# A minibinder for a DUF4426 protein

The target was a DUF4426 domain-containing protein from Azohydromonas, possibly just one domain of it. Its site combined a strand surface, nearby loops and a largely nonpolar helical patch. Every structure here came from a model, and every effect on binding was estimated from those structures rather than measured.

Target sequence: MLSFEGRFLTQRAASPAGLATWRVSFAVLALAPLLAWGQAHEQHEGNYVLRASTVSAEALPEPMRRAHGIPSGSGKAVLNVTVQRLLGSQTLNVPARVEVTAQNLMGVTTSVDVRQVLTNGMVSYLGVYDFLPREVLEFRIRAWPQGTKSSIALSFTDRLGLQ

Starting binder, 64 residues: SELIEELIEAVRENDGDAILERLEEFIKKNPEGFYSEVIEALKENGLSPAQRDMVRFFAKYLLS

Backbone model:
Amino acid sequence: MLSFEGRFLTQRAASPAGLATWRVSFAVLALAPLLAWGQAHEQHEGNYVLRASTVSAEALPEPMRRAHGIPSGSGKAVLNVTVQRLLGSQTLNVPARVEVTAQNLMGVTTSVDVRQVLTNGMVSYLGVYDFLPREVLEFRIRAWPQGTKSSIALSFTDRLGLQ
Amino acid sequence: SELIEELIEAVRENDGDAILERLEEFIKKNPEGFYSEVIEALKENGLSPAQRDMVRFFAKYLLS
């Protein structure tokens, strides 16, 4: 009546309800990996939105690379920048002066030359840049919408080298 | 809508050649409303902002 008291063994692990086992695992897994096309970034300032996206040149069809003078090969990417004016429920891509720099983890900063691309009144700014395998670049973009004296700034981390 | 479904599949597969082919075909069939209809269809089908920006970039090429 004694030694096999399940009472003595009844409460194995206290219900580990207080442990973070389940919450930690799910939180980490919720951070899905980046898309093959890079990321879209935006900054709102008044009635304007500055938007930027990056894409590996290898993901672009060869006719598109040729049309825009985009070199083929690994380690080449395209930055696309748009400045949009908000007009009630509508948006309009507008001309702007655009300046772009990229900084690597070593602190080396380079300017990214952009050029205007105009199609059916839709204006954007296209730049080609290099990235190394396992490289992370910090982009800093500043745009002055045409007819304004103020600028919009957008900064983001580009992780194409990690893909 | 078959064309839109094929475009969505091409975008999910990151098939740039198929994306161009499907977009060009859509533009030929619907030249006046294609841009808004395509982007809204991509959004309704859960494509990310980055995927939609890619389609806009391809569409700008075709319209140039």
């Amino acid at each position: 009546m004694l030694s096999f008291e399940g009472r003595f063994l009844t409460q194995r692990a206290a219900s580990p309800a207080g442990l973070a086992t389940w919450r930690v695992s799910f939180a980490v897994l919720a951070l899905a990996p980046l898309l093959a096309w890079g990321q879209a970034h935006e900054q709102h300032e008044g009635n304007y939105v500055l938007r930027a996206s990056t894409v590996s040149a290898e993901a672009l069809p060869e006719p598109m690379r040729r049309a825009h003078g985009i070199p083929s090969g690994s380690g080449k990417a395209v930055l696309n920048v748009t400045v949009q004016r908000l007009l009630g429920s509508q948006t309009l891509n507008v001309p702007a002066r655009v300046e772009v720099t990229a900084q690597n983890l070593m602190g080396v900063t380079t300017s990214v030359d952009v050029r205007q691309v105009l199609t059916n009144g839709m204006v954007s700014y296209l730049g080609v840049y290099d990235f190394l395998p396992r490289e992370v670049l910090e982009f800093r973009i500043r745009a002055w919408p045409q007819g304004t004296k103020s600028s919009i700034a957008l900064s983001f981390t580009d992780r194409l080298g990690l893909q | 809508s078959e064309l839109i479904e094929e475009l969505i599949e091409a975008v999910r597969e990151n098939d740039g050649d198929a994306i161009l082919e499907r977009l060009e075909e859509f533009i030929k069939k619907n030249p006046e409303g294609f841009y808004s209809e395509v982007i809204e269809a991509l959004k309704e089908n859960g494509l990310s902002p980055a995927q939609r920006d890619m389609v806009r970039f391809f569409a700008k090429y075709l319209l140039s």

At the start, the binder's fourth helix made most of the contacts, with F57, F58 and Y61 covering the target's helical patch around M64. Each trial applied a set of swaps to the best design so far and was compared with it. Swaps always refer to binder residues.

## The fourth helix and its surroundings

Trial 1 made A50N/F58M, and computed binding went down. Both positions lay in the fourth helix, where A50 had touched target Q39 and F58 had rested on target L60, P61 and M64. The variant could not be placed reliably. Flexible methionine may have covered that patch less well than a flat ring.

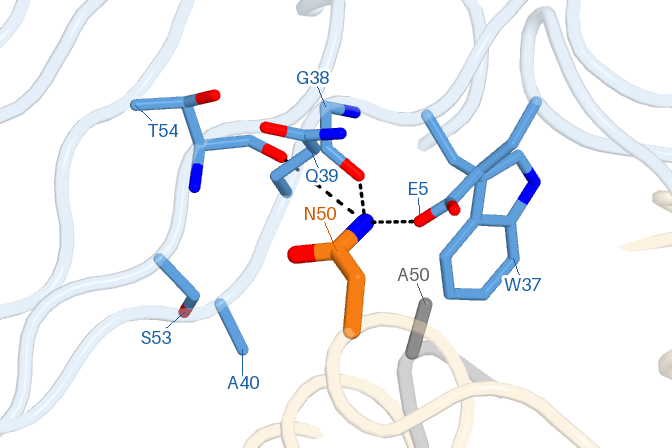
A50N near target Q39, S53 and T54, with the old side chain gray, the new one orange and target residues blue. Each close-up shows one of several predicted models, with close polar atoms joined by dashes; some don't hold up in repeat predictions, and the text doesn't count them.

Trial 2, N14R/A50N/M54I, was predicted to bind more tightly. The binder shifted, and loop residue 14 traded a hydrogen bond to target W37 for one to Q163. Residue 54 left W37 for target V55, a natural nonpolar partner for isoleucine. N50 met target H41 and S53 and hydrogen-bonded to the T54 backbone, which alanine's side chain cannot do. All three swaps were carried forward, with the credit shared.

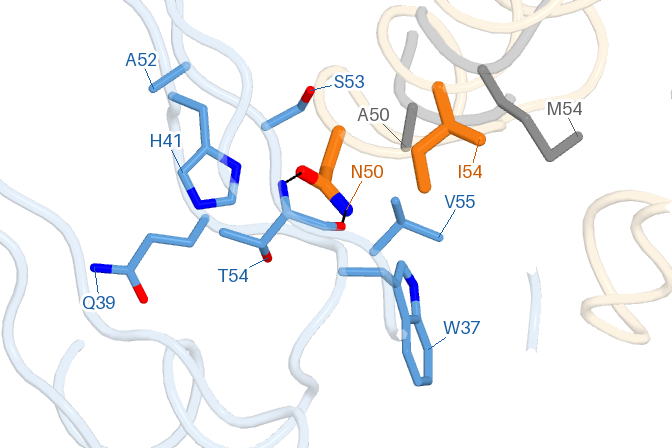
A50N and M54I beside target W37, H41, T54 and V55.

Trial 3 tried R22K/V55A and scored far below the best design so far. Neither R22, in the second helix, nor the binder's V55, in the fourth, had touched the target consistently, yet the binding mode became uncertain. The contacts did not explain this, though the smaller alanine might have loosened the binder's own packing.

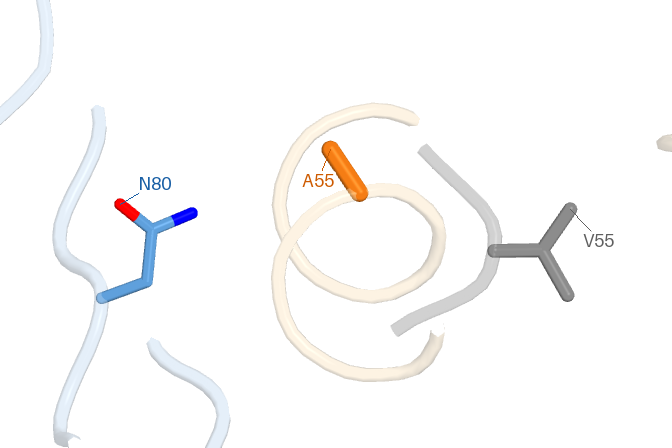
V55A near target N80, with the variant laid onto the earlier pose.

In trial 4, R14T/F58A/L63I brought a large predicted loss. No dependable complex emerged. Threonine lacked the reach of R14 toward target Q163, and alanine removed the ring from the helical patch; either could have mattered. Loop residue L63 had only grazed target N120.

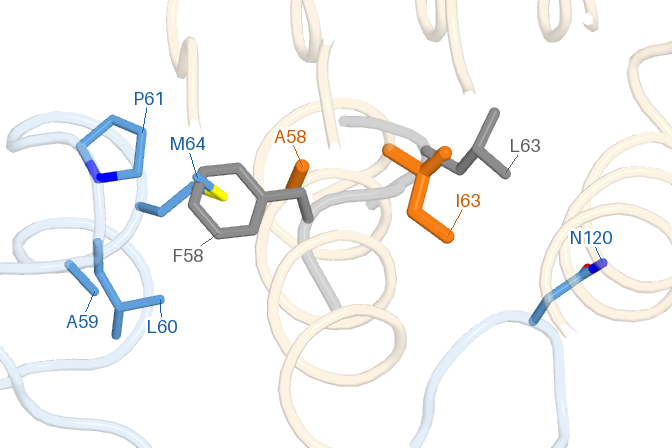
F58A and L63I with target L60, P61, M64 and N120.

With I54Q/F58L in trial 5, computed binding fell sharply. The model found no convincing placement. Glutamine put a polar group where isoleucine had met target V55, and leucine offered the helical patch less surface than phenylalanine, so two nonpolar contacts may have suffered together.

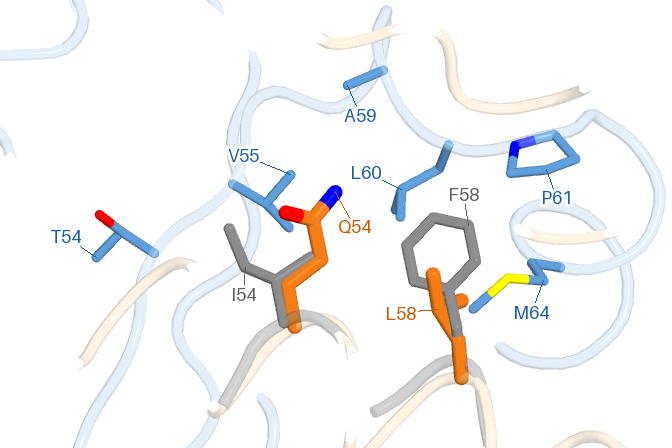
F58L and I54Q near target V55, L60 and M64, with the variant laid onto the earlier pose.

## The rim and the helical patch

Trial 6, D17R/L63W, was predicted to be very harmful. D17, in the second helix, had only brushed target P61, as L63 had N120. Such light contacts explained little, and the new arrangement was unresolved, but a charge reversal or added bulk might have disturbed the rim.

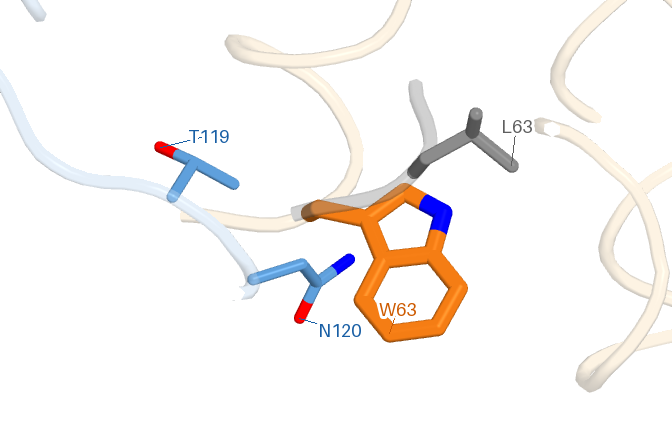
L63W beside target T119 and N120.

Trial 7 paired D17L/F58G and scored far lower. Its position on the target was uncertain. Leucine removed a charge near target P61, while glycine stripped away the side chain covering L60, P61 and M64. Glycine also tends to destabilize helices, another possible cost.

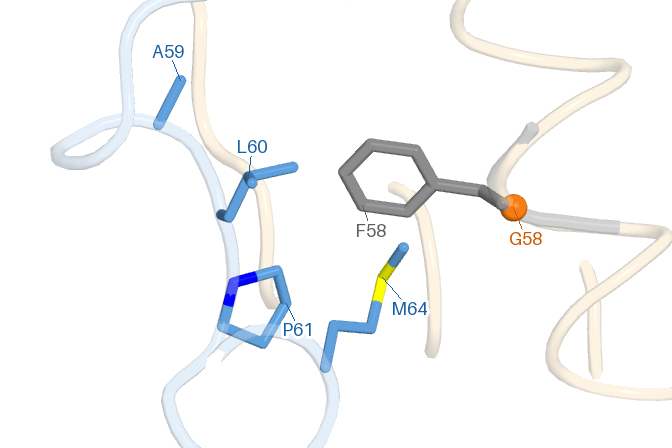
F58G opposite target L60, P61 and M64, with the variant laid onto the earlier pose.

Trial 8, R14H/F58E, was predicted to bind more weakly. Again no placement was trustworthy. Histidine shortened the side chain that had reached target Q163, and glutamate brought a charge to a nonpolar patch, where shedding water would probably be costly.

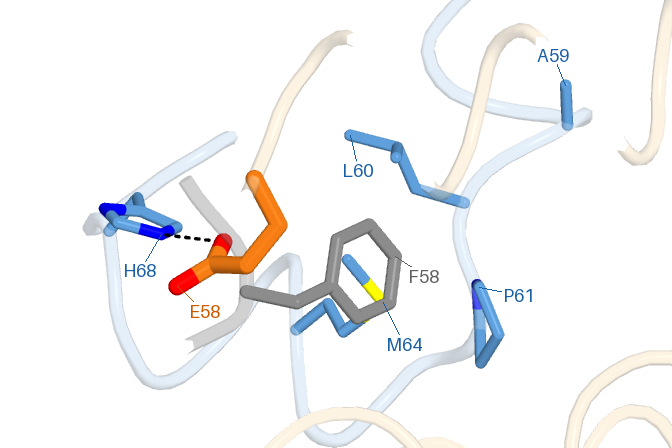
F58E near target L60, P61, M64 and H68.

## The strand surface and neighboring contacts

Trial 9 introduced D53E/L63F, for a large predicted gain. In the fourth helix, D53 had touched only target S53. The longer glutamate also lay against R51 and A52 and formed a salt bridge with R51, although it approached the like-charged E42. F63 hydrogen-bonded to target N120 through its backbone.

Nearby, binder P49 met target H41, R56 met target R51, and N50 added a hydrogen bond to T54. N50 let go of target S53, and F57 of target L60 and H68. Glutamate's reach was a plausible contributor, but it was not tested alone. Both swaps were kept.

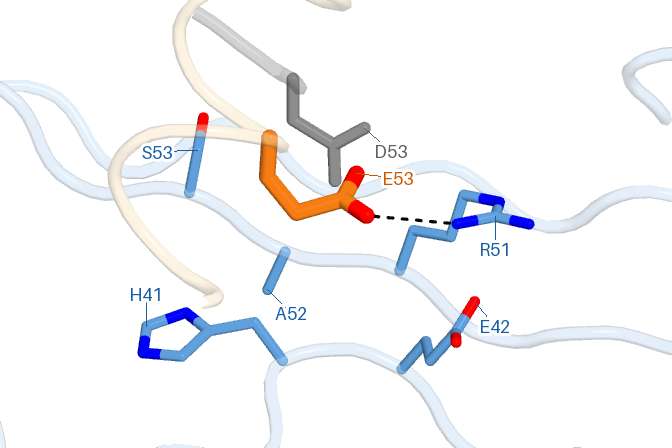
D53E among target E42, R51, A52 and S53.

Trial 10, I54V/F58L, sent computed binding steeply down. Both swaps preserved nonpolar character while shrinking side chains that had covered target V55 and the helical patch. The variant had no reliable placement, suggesting that size and shape mattered as well as greasiness.

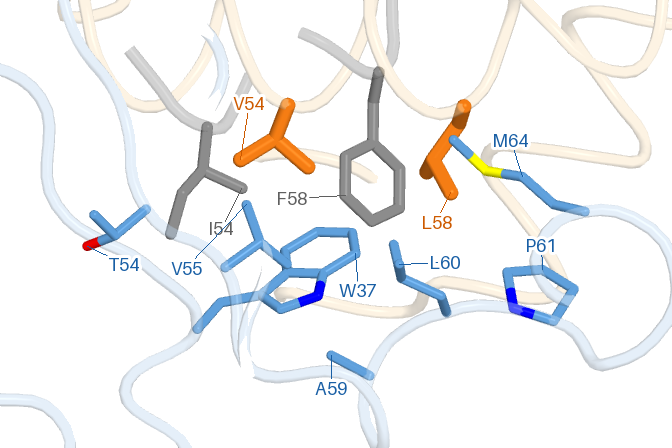
F58L and I54V with target V55, L60, P61 and M64.

In trial 11, D17L/F63N scored far below the best design so far. L17 still just skimmed target P61, and N63 retained the backbone hydrogen bond to N120. These unchanged contacts left the loss unexplained.

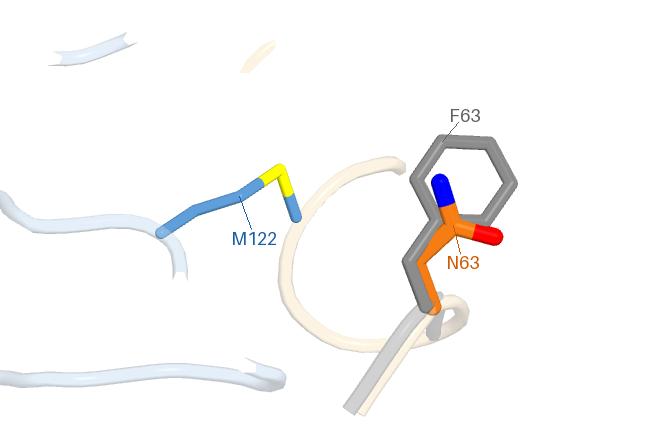
F63N near target M122.

Trial 12 made N50V/Y61S and was predicted to bind much more weakly. The model could not settle on a complex. Valine's side chain could not reproduce the hydrogen bonds from N50 to target H41 and T54. Farther along the helix, serine removed the ring that had lain on target P63 and M64. Either might have undone the fit.

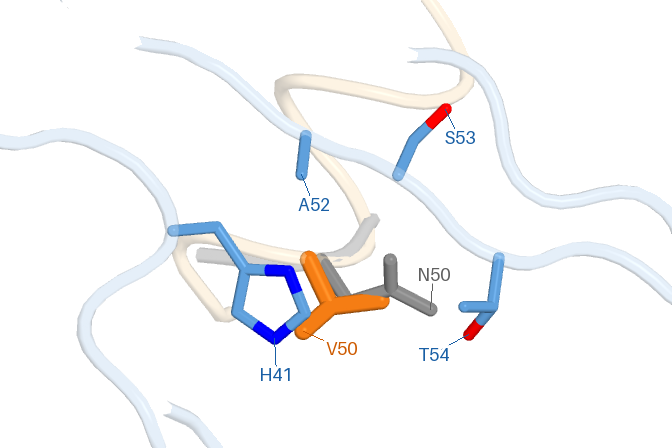
N50V near target H41, S53 and T54, with the variant laid onto the earlier pose.

## The second helix and the binding face

Trial 13, G16S/F58L/F63V, gave a large predicted loss. Its binding geometry was unclear. G16, in the second helix, had made a backbone-to-backbone hydrogen bond with target A59, a close approach that even serine might crowd. The other swaps removed rings at the helical patch and beside target N120.

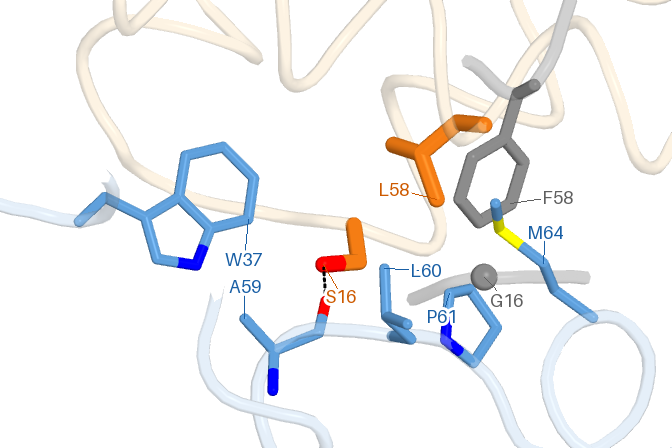
F58L and G16S around target A59, L60, P61 and M64.

For R14K/D17R/E53Q in trial 14, computed binding dropped a long way. The binder moved, with K14 meeting target A36 and W37 instead of Q163, and Y61 picking up target A67. R17 stayed marginal to target P61. Neutral Q53 touched only target S53, and the vanished salt bridge to R51 was one likely cost.

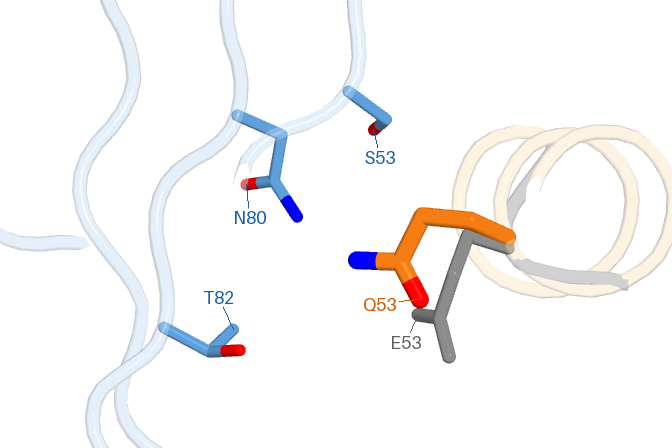
E53Q near target S53, N80 and T82, with the old binder laid onto the new pose.

Trial 15 tested P49F/F57L, which was predicted to be strongly harmful. In the fourth helix, compact P49 had touched target H41, while F57 had spanned V55, M64, N80 and L126. No credible arrangement was found, perhaps because phenylalanine crowded the first spot or leucine underfilled the second.

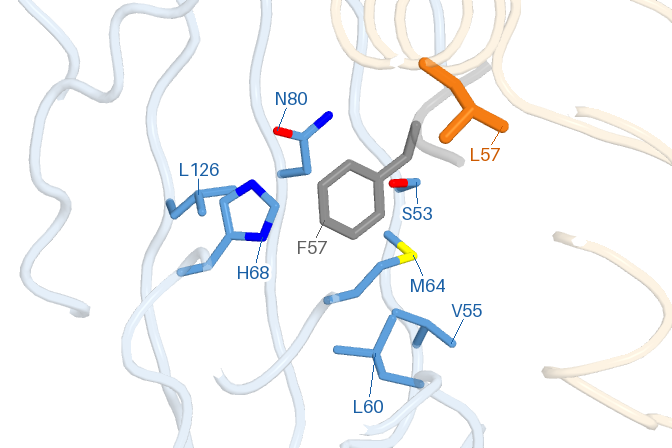
F57L among target V55, M64, N80 and L126, with the variant laid onto the earlier pose.

Trial 16, R14Y/G16I, also scored far lower. The model left its placement in doubt. Tyrosine replaced the flexible arginine beside target Q163, and branched isoleucine may have obstructed the backbone's approach to target A59, as serine might have done earlier.

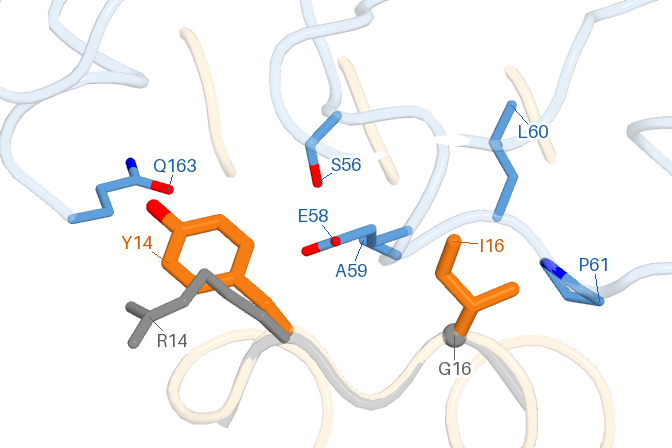
G16I and R14Y near target A59 and Q163, with the variant laid onto the earlier pose.

## The two ends of the fourth helix

With K60Q/F63M in trial 17, computed binding went up. Q60 kept lysine's contact with target M122 and added a hydrogen bond to S124, a good match between an amide and a hydroxyl. M63 preserved the backbone bond to N120. The new bond may have helped, though methionine's share was unknown. Both swaps were carried forward.

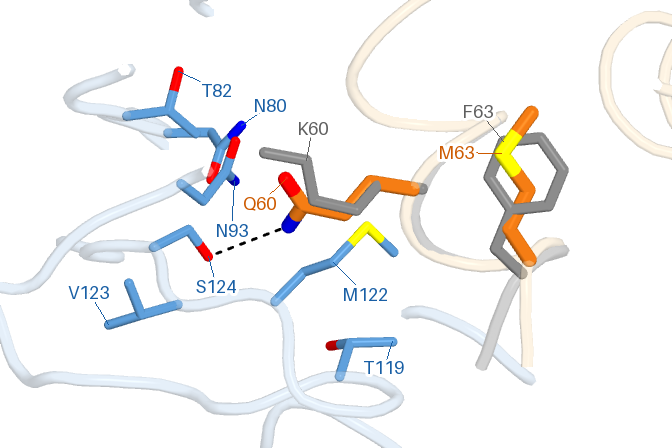
K60Q and F63M beside target T119, M122 and S124.

Trial 18, E53D/R56K, produced a large predicted loss. D53 kept the salt bridge to target R51 but no longer reached A52. K56 remained near the like-charged R51 without resting against it as arginine had. Binder P49 lost target H41, N50 lost a hydrogen bond to T54, and F57 exchanged N80 for L60 and H68. This undid much of trial 9's rearrangement, suggesting that a salt bridge alone was not enough.

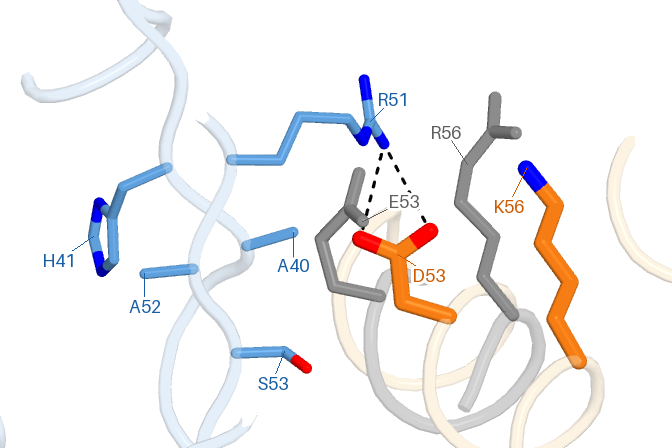
E53D and R56K near target H41, R51, A52 and S53.

## The whole interface

The best design overall came from trial 17 and carried N14R/A50N/D53E/M54I/K60Q/L63M. It had a confidently modelled interface and was predicted to bind far more tightly than the start.

Final sequence: SELIEELIEAVRERDGDAILERLEEFIKKNPEGFYSEVIEALKENGLSPNQREIVRFFAQYLMS

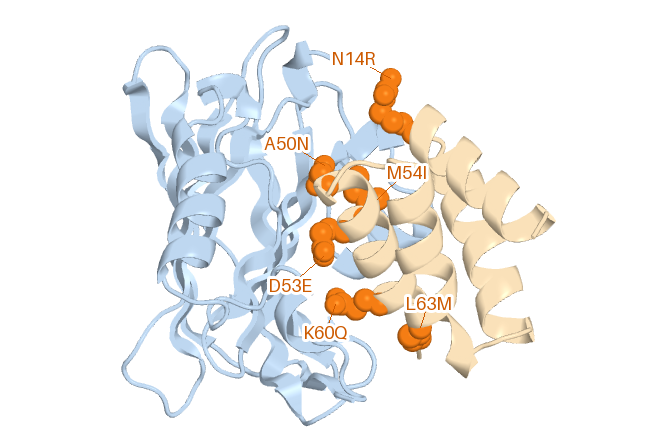
The final complex, with the target pale blue, the binder pale orange and side chains changed from the start as orange spheres.

The predictions favored a nonpolar center: binder I54 on target V55, F57 between the strands and M64, and F58 and Y61 on the helical patch, with L20 beside target P61. Around it they favored polar side chains of suitable reach: N50 for target H41 and T54, E53 for R51, and Q60 for S124. At the rim, the favored design had R14 by target Q163, G16 against A59, P49 on H41, R56 on R51, and M63 with its backbone bonded to N120.

Since swaps always came in groups, the warnings apply to combinations. The predictions disfavored those that shrank the central nonpolar residues, shortened or neutralized E53, or added a side chain at G16. Above all, they favored keeping phenylalanine at binder position 58, as every variant that replaced it scored lower.